Target, a DUF4430 domain-containing protein from Pontibacter (possibly one domain of a longer protein): MNKSKSIILALTLAVTALFSFKQYEQAASKETMTVIVSNRGGNMLVNISIAGDSSSFIQKRVKAENEHDYSGALQIIKAHQDKGWQIKNSSYTTSIEPDSDQDYYLYFLLEK

Starting binder, a nanobody: QVQLVESGGGPVEAGGSLRLSCAASGRTSSILDMAWFRQAPGKEREFLSVLALKINKISIADSVKGRFTMSRDPAKITVYLQMNGLKPEDTAVYYCAALRDGDEVRLSEPEEFDDWGQGTQVTVSS

Structure prediction before any mutation:
């Protein structure tokens, strides 16, 4: 490999390494969001909390056609996905009382 | 259009308990949320808890979680704040607030709420 080919190879490797380091640095500084969907008989609330904003969190009321219609809540999550947030975890739970309405909770952990 | 009246404040020794009440009157069917805030001398109002009335959903600030609980009277538009394990730093004027409009609210911001009571003083002696 002559001197010109060695210089081109070294520059190519350096640019590749700088690009990889830049992508690693961006991935290591991700933002985190929690989204909680509370559903009682189709009355839905979406609570959004963003890491690094300890002074505030948001509550949204969502219109639903019935108690099974999560389309409005999912549209809120999709709007965040369109802005680059990714769902990293989700879970589902219920609050069961012997003589009361059942509440449903969906938990989403998002990163950007 | 909505009137809020707090009660139940007063002096209490450290480690003691108090139960605050907030009674709503007027056009109470328009109320979406009822909240508790407090304001210590020289500080801004601090969010404590909120109840979304239609779904009976309560959220409590992390700073008082485990010591303070919120509840409601099912027969009327009255909310309570049960405060246990009181500390001198809990000394403040405690306010009830109501939200009547909007599909979105930033819960920690007092400016988001439409109606306010006059407040009730809680004084915790050491």
């Amino acid at each position: 490999m002559n001197k010109s080919k060695s210089i081109i190879l070294a520059l190519t490797l350096a640019v590749t390494a700088l690009f990889s380091f830049k992508q690693y640095e961006q991935a290591a500084s991700k933002e985190t969001m929690t989204v909680i969907v509370s559903n009682r008989g189709g009355n839905m609330l979406v609570n959004i909390s963003i890491a690094g904003d300890s002074s505030s969190f948001i509550q949204k009321r969502v219109k639903a056609e019935n108690e099974h219609d999560y389309s409005g809540a999912l549209q809120i999550i999709k709007a965040h996905q369109d802005k680059g947030w990714q769902i990293k975890n989700s879970s589902y739970t219920t609050s069961i009382e012997p003589d009361s309405d059942q509440d449903y909770y969906l938990y989403f952990l998002l990163e950007k | 259009q909505v009137q809020l009246v707090e009660s139940g404040g007063g002096p209490v020794e450290a480690g003691g308990s108090l139960r605050l009440s907030c009674a709503a009157s007027g056009r109470t069917s328009s109320i979406l949320d009822m909240a508790w805030f407090r304001q210590a001398p020289g500080k801004e109002r601090e969010f404590l808890s909120v109840l979304a009335l239609k779904i009976n959903k309560i959220s409590i600030a992390d700073s008082v979680k485990g010591r303070f609980t919120m509840s409601r009277d099912p027969a009327k538009i009255t909310v309570y704040l049960q405060m246990n394990g009181l500390k001198p730093e809990d000394t403040a004027v405690y306010y009830c607030a109501a939200l009547r409009d909007g599909d979105e609210v930033r819960l920690s911001e007092p400016e988001e709420f439409d109606d306010w009571g006059q407040g009730t003083q809680v004084t915790v002696s050491s």

Residues in both chains are numbered sequentially, so the nanobody positions do not follow an antibody numbering scheme. No binding was measured for anything described here: the structures and the effects of every mutation are computed predictions.

The site is mostly β-strand. Its strands supply a nonpolar patch (Ile36, Leu45, Ile58), polar residues (Ser38, Asn43, Asn47, Gln59) and a positive group (Arg40, Lys60, Arg61), with Tyr105 alongside. Phe57 sits in a neighbouring loop with Ser54 and Ser55.

In the starting model, all three CDRs reach this surface. In CDR1, the binder's Asp33 hydrogen-bonds to Gln59 and forms a salt bridge with Arg61. In CDR2, Ile55 packs against Asn43 and Leu45, and Lys57 against Ser38, Leu45 and Tyr105. CDR3 runs along the target through backbone hydrogen bonds from Asp103, Val105 and Leu107 to Arg61, Gln59 and Phe57. Glu104 pairs with Lys60, Arg106 lies on Ile58, and Ser108 bonds to the backbone of Ser55.

## N56I + R106K + S108K

This design changed one CDR2 residue and two in CDR3, and the combination is predicted to be strongly damaging. The parent remained the starting design. There, Asn56 made only glancing contact with the target's Arg40, Arg106 packed on Ile58, and Ser108 hydrogen-bonded to the backbone of Ser55. The variant gave no reliable binding arrangement, so its new contacts cannot be read. One possible factor is S108K, which puts a long, charged side chain where a small polar one fitted, but the three mutations were not separated.

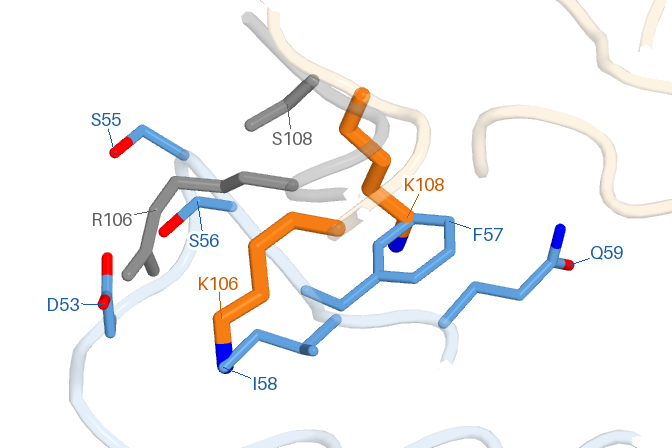
Close-up of R106K and S108K, with the old side chains in gray, the new ones in orange and the target's residues, including Ser55, Phe57, Ile58 and Gln59, in blue. These views use one predicted model apiece and draw its polar contacts as dashes; the description keeps to bonds found in a majority of the models.

## K57L

Replacing Lys57 in CDR2 with leucine is predicted to be advantageous, and the mutation was carried forward. Lys57 had packed on the target's Ser38, Leu45 and Tyr105; Leu57 packed on Phe57 instead. A nonpolar side chain plausibly suits that aromatic neighbour. Other contacts shifted too: Lys54 now packed on Ser38, Leu32 packed on Arg40, and the backbone of Ser29 hydrogen-bonded to Arg40. The contacts do not show how much of the gain belongs to leucine itself.

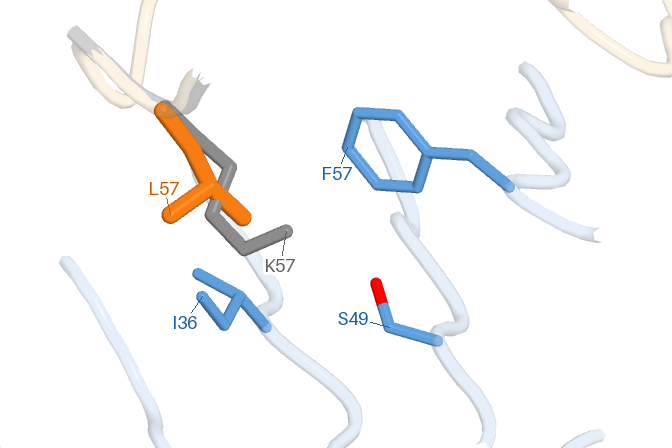
Close-up of K57L, with the old binder laid onto the new pose and the target's Ile36, Ser49 and Phe57 drawn.

## K54L + I55L

These neighbouring CDR2 mutations are together predicted to be strongly damaging, so the parent kept Lys54 and Ile55. Lys54 had been busy: it packed on Ser38, Asn39, Leu45 and Tyr105, hydrogen-bonded to the backbone of Asn39, and formed a salt bridge with the target's Asp103. Ile55 packed on Ile36, Asn47 and Tyr105. The model of the variant was too uncertain to interpret. Leucine cannot supply lysine's charge or hydrogen bonding, which probably matters, though I55L may have contributed.

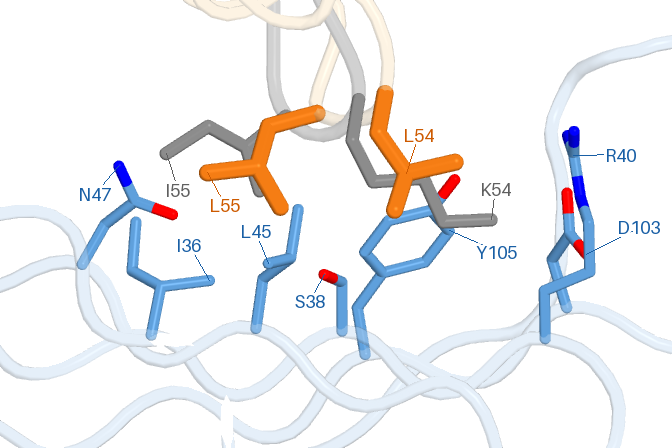
Close-up of K54L and I55L, with the target's Ile36, Ser38, Leu45, Asn47, Asp103 and Tyr105 among the residues drawn.

## R106M

Exchanging Arg106 in CDR3 for methionine is predicted to be strongly damaging, and arginine stayed in the parent. The only contact recorded for Arg106 was packing on the target's Ile58, a role that methionine might have seemed able to fill. Instead, the prediction no longer settled on a dependable pose. Methionine removes a positive charge, which may be part of the answer, but the listed contacts do not explain so large an effect.

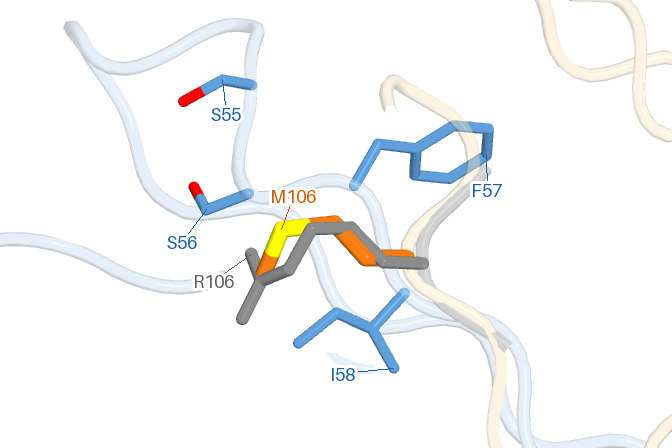
Close-up of R106M, with the target's Ser55, Ser56, Phe57 and Ile58 drawn.

## K54R + V105A + R106K

This set of one CDR2 and two CDR3 mutations is predicted to be advantageous, and all three entered the parent. Arg54 gave up lysine's salt bridge with the target's Asp103 but hydrogen-bonded to Asn43 and to the backbones of Ser38 and Asn43. It also packed on Ser38, Arg40, Asn43 and Leu45, despite the like charge of Arg40. Ala105 kept the backbone pairing with Gln59 but lost valine's packing there, while Lys106 moved from Ile58 to Ser55. Arginine's greater hydrogen-bonding capacity is a plausible source of the gain, but the mutations were tested only together.

Some contacts were lost: the binder's Asp103 no longer formed a salt bridge with Arg61, and Ser29 and Leu32 let go of Arg40.

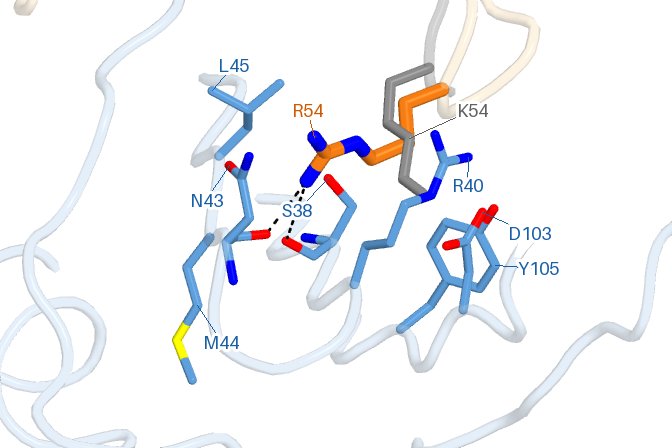
Close-up of K54R, with the target's Ser38, Arg40, Asn43, Leu45, Asp103 and Tyr105 among the residues drawn.

## L107Y

Putting tyrosine in place of Leu107 in CDR3 is predicted to be damaging, so leucine was retained. Leu107 packed on the target's Phe57 and Gln59 and shared a backbone hydrogen bond with Phe57. Tyr107 kept all of this and added hydrogen bonds to Asn47 and Gln59, plus packing on Ile58. By contact alone it should have looked at least as good. The cost of fitting a larger side chain may outweigh those additions, but the contacts do not show it.

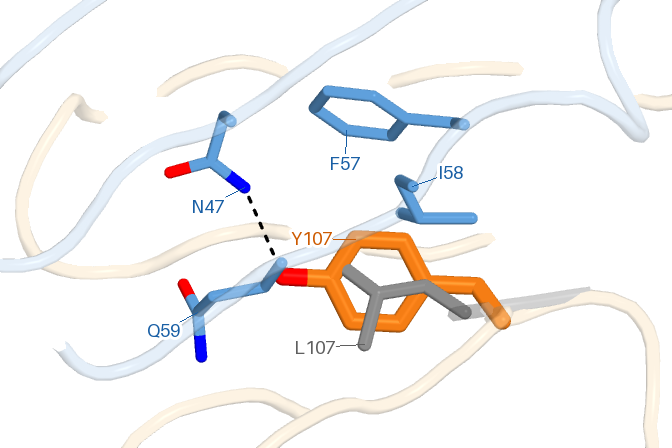
Close-up of L107Y, with the old binder laid onto the new pose and the target's Asn47, Phe57, Ile58 and Gln59 drawn.

## R54P

With proline in place of Arg54, the design is predicted to be strongly damaged, and the parent kept its arginine. The backbone hydrogen bond from position 54 to the target's Tyr105 survived, but the side-chain bonds to Asn43 and to the backbones of Ser38 and Asn43 vanished, as did the surrounding packing. Ala52 also lost its contact with Phe57. New contacts from Ile55, Leu57 and Lys106 did not compensate. Because this was a single mutation, it points to the arginine side chain itself, whose charge and hydrogen bonding proline cannot replace.

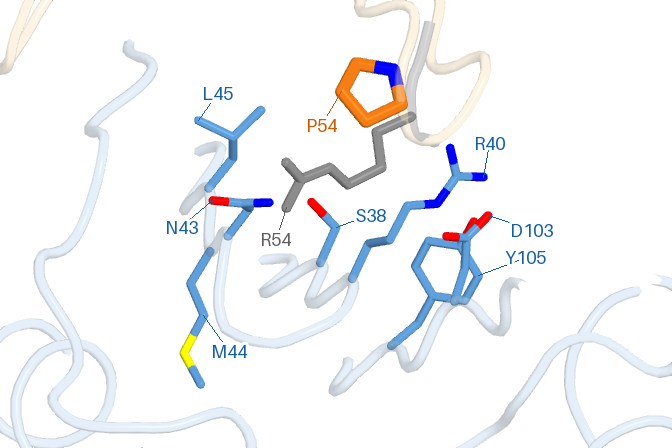
Close-up of R54P, with the target's Ser38, Arg40, Asn43, Leu45, Asp103 and Tyr105 among the residues drawn.

## K106R

Returning position 106 to arginine is predicted to be tolerated, with no clear change, and the parent kept lysine. Lys106 packed on the target's Ser55, whereas Arg106 packed on Ile58. Both side chains are long and positively charged, which probably explains why they were interchangeable despite touching different neighbours.

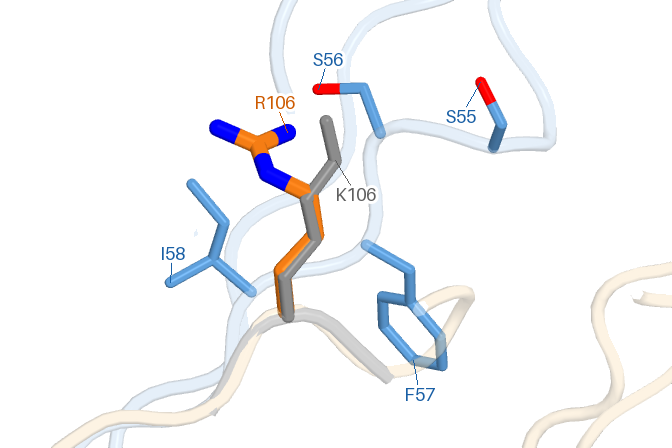
Close-up of K106R, with the target's Ser55, Ser56, Phe57 and Ile58 drawn.

## E104H + L107S

This pair of CDR3 mutations is predicted to be strongly damaging, and neither was kept. In the parent, Glu104 packed on the target's Lys60, while Leu107 packed on Phe57 and Gln59 and paired with Phe57 through its backbone. No trustworthy pose emerged for the variant. Serine is smaller and more polar than leucine, so it probably makes a poorer partner for Phe57. The loss of glutamate's negative charge beside Lys60 cannot be excluded as a cause.

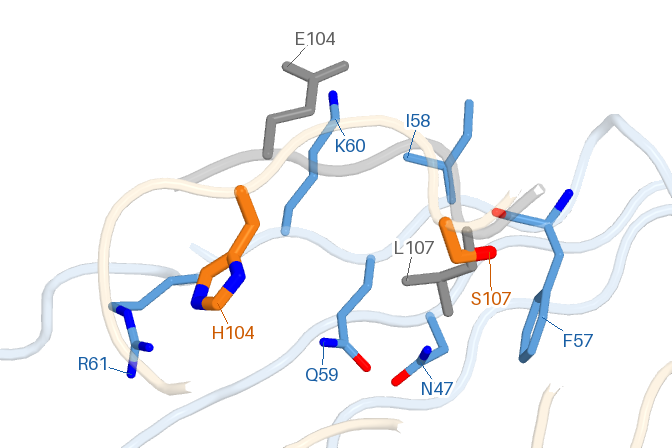
Close-up of L107S and E104H, with the variant laid onto the parent's pose and the target's Phe57, Ile58, Gln59, Lys60 and Arg61 among the residues drawn.

## D33N + R54A + A105V

One mutation in each CDR made up this design, and the set is predicted to be strongly damaging. The parent was unchanged. Asn33 kept Asp33's hydrogen bond to the target's Gln59, and Val105 kept its backbone pairing with Gln59 while adding some packing. Ala54 retained only the backbone hydrogen bond to Tyr105. The visible loss is therefore at position 54, where alanine is too short and nonpolar to do arginine's work. That makes R54A the likeliest cause, though not an isolated one.

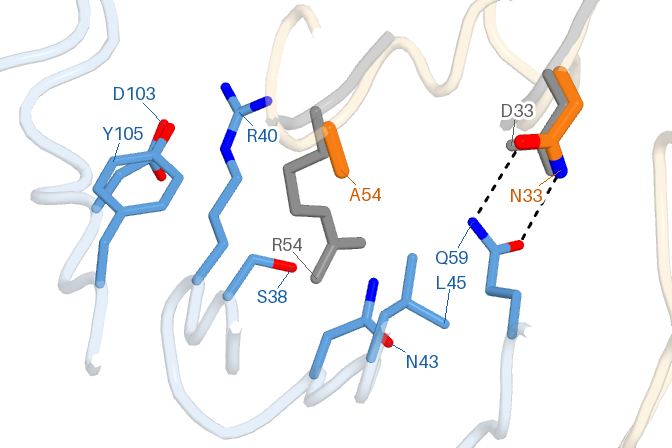
Close-up of R54A and D33N, with the target's Ser38, Asn43, Leu45, Gln59 and Tyr105 among the residues drawn.

## D103E

Lengthening the binder's Asp103 to glutamate is predicted to be tolerated, making no clear difference, and aspartate stayed. Both residues shared the same backbone hydrogen bonding with the target's Arg61. The negative charge was also conserved, so little that the model registers had changed.

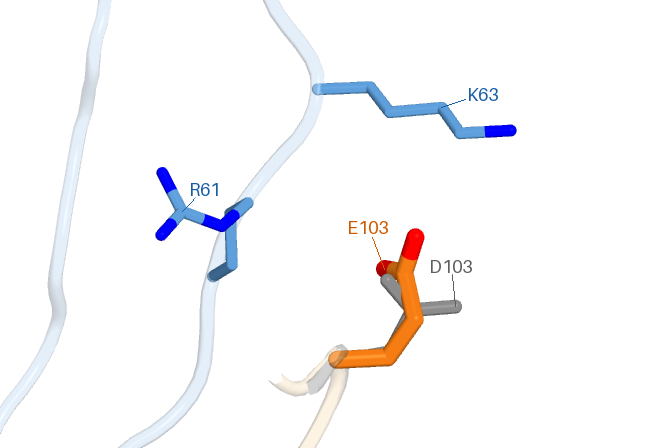
Close-up of D103E, with the target's Arg61 and Lys63 drawn.

## D101E

The same substitution two residues earlier in CDR3 is also predicted to be tolerated, and again the parent was left as it was. Asp101 only grazed the target's Arg61, and Glu101 made no lasting contact at all. With so little interaction to lose, a neutral result is unsurprising.

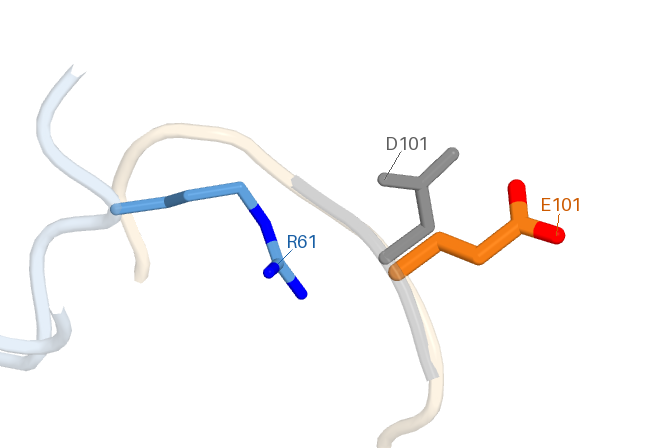
Close-up of D101E, with the target's Arg61 drawn.

## I55F + L107S

This combination of a CDR2 and a CDR3 mutation is predicted to be strongly damaging, so Ile55 and Leu107 both remained. Ile55 packed on the target's Ile36, Asn47 and Tyr105; Leu107 covered Phe57 and Gln59. The variant's pose was too doubtful to compare. Phenylalanine may be too bulky for isoleucine's place, but L107S was present as well, and the two effects cannot be divided.

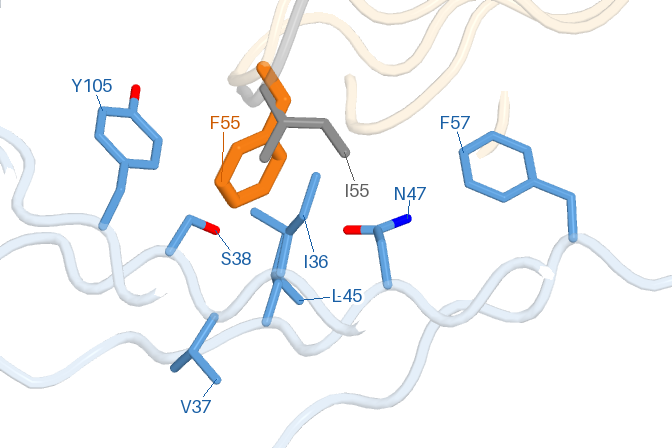
Close-up of I55F, with the variant laid onto the parent's pose and the target's Ile36, Leu45, Asn47, Phe57 and Tyr105 among the residues drawn.

## R54T + I55V

Shortening both of these CDR2 side chains is predicted to be strongly damaging, and the parent stood. Val55 still packed on the target's Ile36, Asn47 and Tyr105, just as isoleucine had. Thr54, by contrast, lost every hydrogen bond made by Arg54 and kept only light contacts. Threonine is polar but short and uncharged, so position 54 is the more likely source of the damage, although I55V was not tested alone.

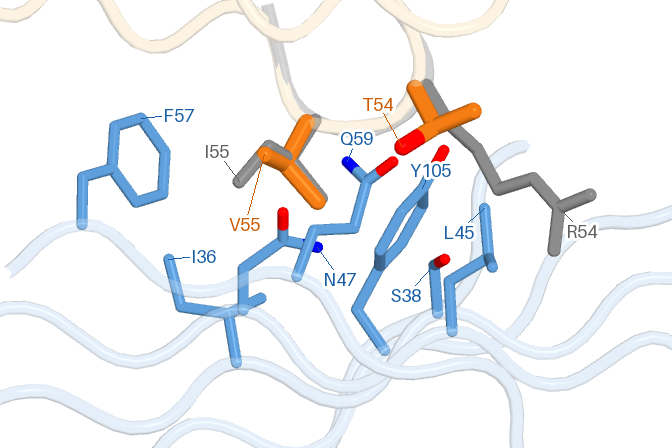
Close-up of R54T and I55V, with the target's Ile36, Ser38, Leu45, Asn47 and Tyr105 among the residues drawn.

## L57G

Cutting Leu57 back to glycine is predicted to be tolerated, with about the same result as the parent, which kept leucine. Leu57 had packed on the target's Phe57, and Gly57 could do little more than graze it. The likely inference is that leucine's side chain was contributing little in this parent.

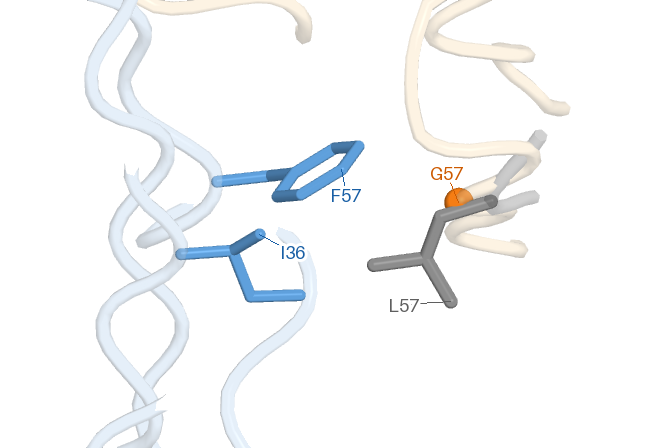
Close-up of L57G, with the target's Ile36 and Phe57 drawn.

## V50P + L57P + S59N

These three CDR2 mutations are together predicted to be strongly damaging, and none was adopted. In the parent, Val50, Leu57 and Ser59 all packed on the target's Phe57. The model offered no clear placement for the variant. Proline restricts the backbone, so two of them may have disturbed the loop, but the design cannot show which mutation mattered most.

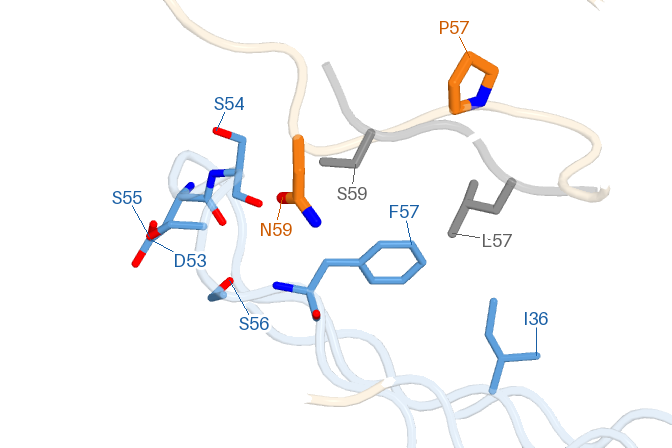
Close-up of L57P and S59N, with the variant laid onto the parent's pose and the target's Ser54, Ser55, Ser56 and Phe57 among the residues drawn.

## D33H + R54Y + D103Q

Spread across all three CDRs, these mutations are jointly predicted to be strongly damaging, and the parent persisted. Asp33 had hydrogen-bonded to the target's Gln59, Arg54 had gripped Ser38 and Asn43, and the binder's Asp103 had paired with the backbone of Arg61. No pose could be read with confidence afterwards. Tyrosine lacks arginine's positive charge, a plausible contributor, but the other two mutations also altered charge.

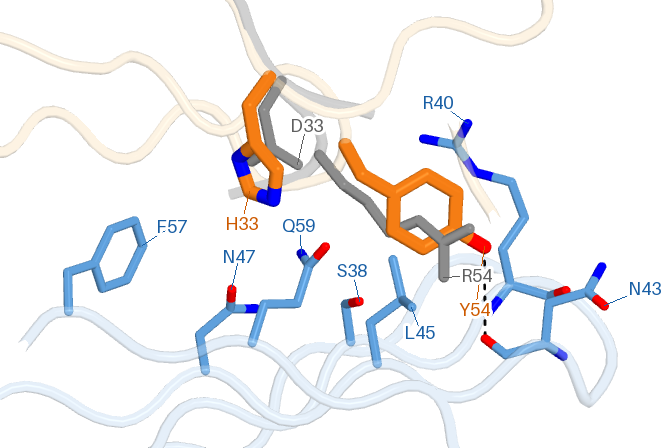
Close-up of R54Y and D33H, with the target's Ser38, Asn43, Leu45, Phe57 and Gln59 among the residues drawn.

## D33N + L57K

This pairing of a CDR1 and a CDR2 mutation is predicted to be advantageous, and both became part of the parent. Asn33 preserved the hydrogen bond to the target's Gln59. Lys57 still packed on Phe57, as leucine had, and added a hydrogen bond to Ser49. Lys106 now touched Ile58 as well, although Arg54 came near the like-charged Arg61. The extra polar contact from Lys57 may explain the gain, but the two mutations were not separated.

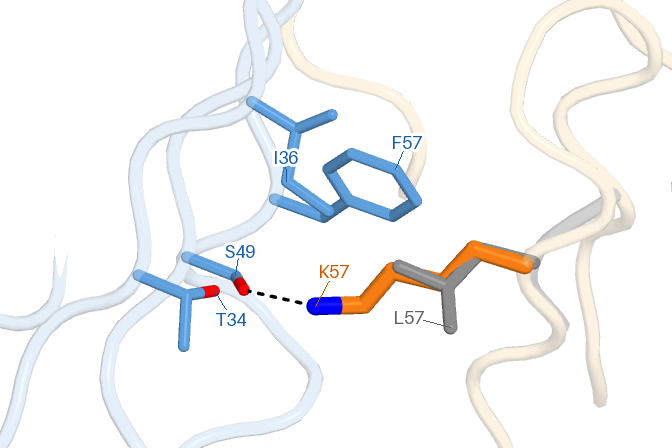
Close-up of L57K, with the target's Thr34, Ile36, Ser49 and Phe57 drawn.

## The final design

The last parent is the overall best, and its predicted advantage over the starting design is large. It differs from the start by D33N, K54R, V105A and R106K; position 57 went from lysine to leucine and back.

Final binder: QVQLVESGGGPVEAGGSLRLSCAASGRTSSILNMAWFRQAPGKEREFLSVLALRINKISIADSVKGRFTMSRDPAKITVYLQMNGLKPEDTAVYYCAALRDGDEAKLSEPEEFDDWGQGTQVTVSS

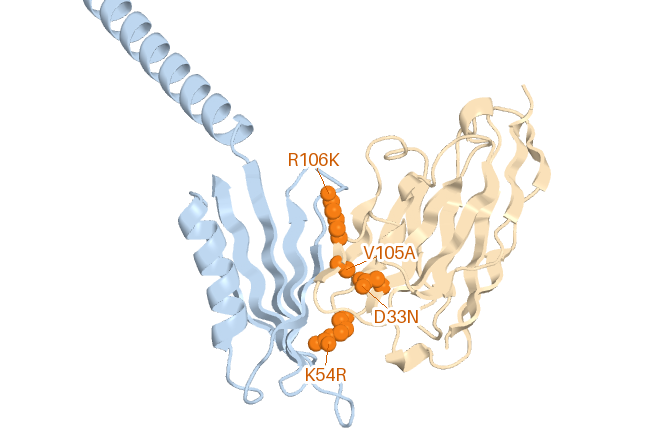
The whole final complex, with the target in pale blue, the binder in pale orange and the side chains that differ from the start as orange spheres.

## What this target wants from a binder

The predictions most clearly favor arginine at position 54. It reaches Ser38 and Asn43 with hydrogen bonds while packing over Leu45. Proline alone was strongly damaging, and alanine, threonine and tyrosine all appeared in strongly damaging combinations. Lysine served in earlier parents, so a long, positive side chain seems to be the basic need.

Beside it, position 55 favors a nonpolar side chain against Ile36, Asn47 and Tyr105. Isoleucine is the safe choice; leucine, phenylalanine and valine were tried only alongside other mutations.

At position 107, leucine is favored against Phe57. Tyrosine was worse despite extra contacts, and serine appeared in two strongly damaging pairs. Position 106 favors a positive charge: lysine and arginine were equivalent, while methionine was strongly damaging.

Position 57 depends on its surroundings. Leucine helped early, glycine later matched it, and lysine returned in an advantageous pair, so no single side chain is required. Position 33 needs to keep its hydrogen bond to Gln59, which either aspartate or asparagine can make. Positions 101 and 103 accept glutamate for aspartate.

What the predictions advise against is removing the long, positive side chain at 54, removing the charge at 106, or replacing Leu107. Prolines in CDR2 also look risky, with the clearest evidence at position 54.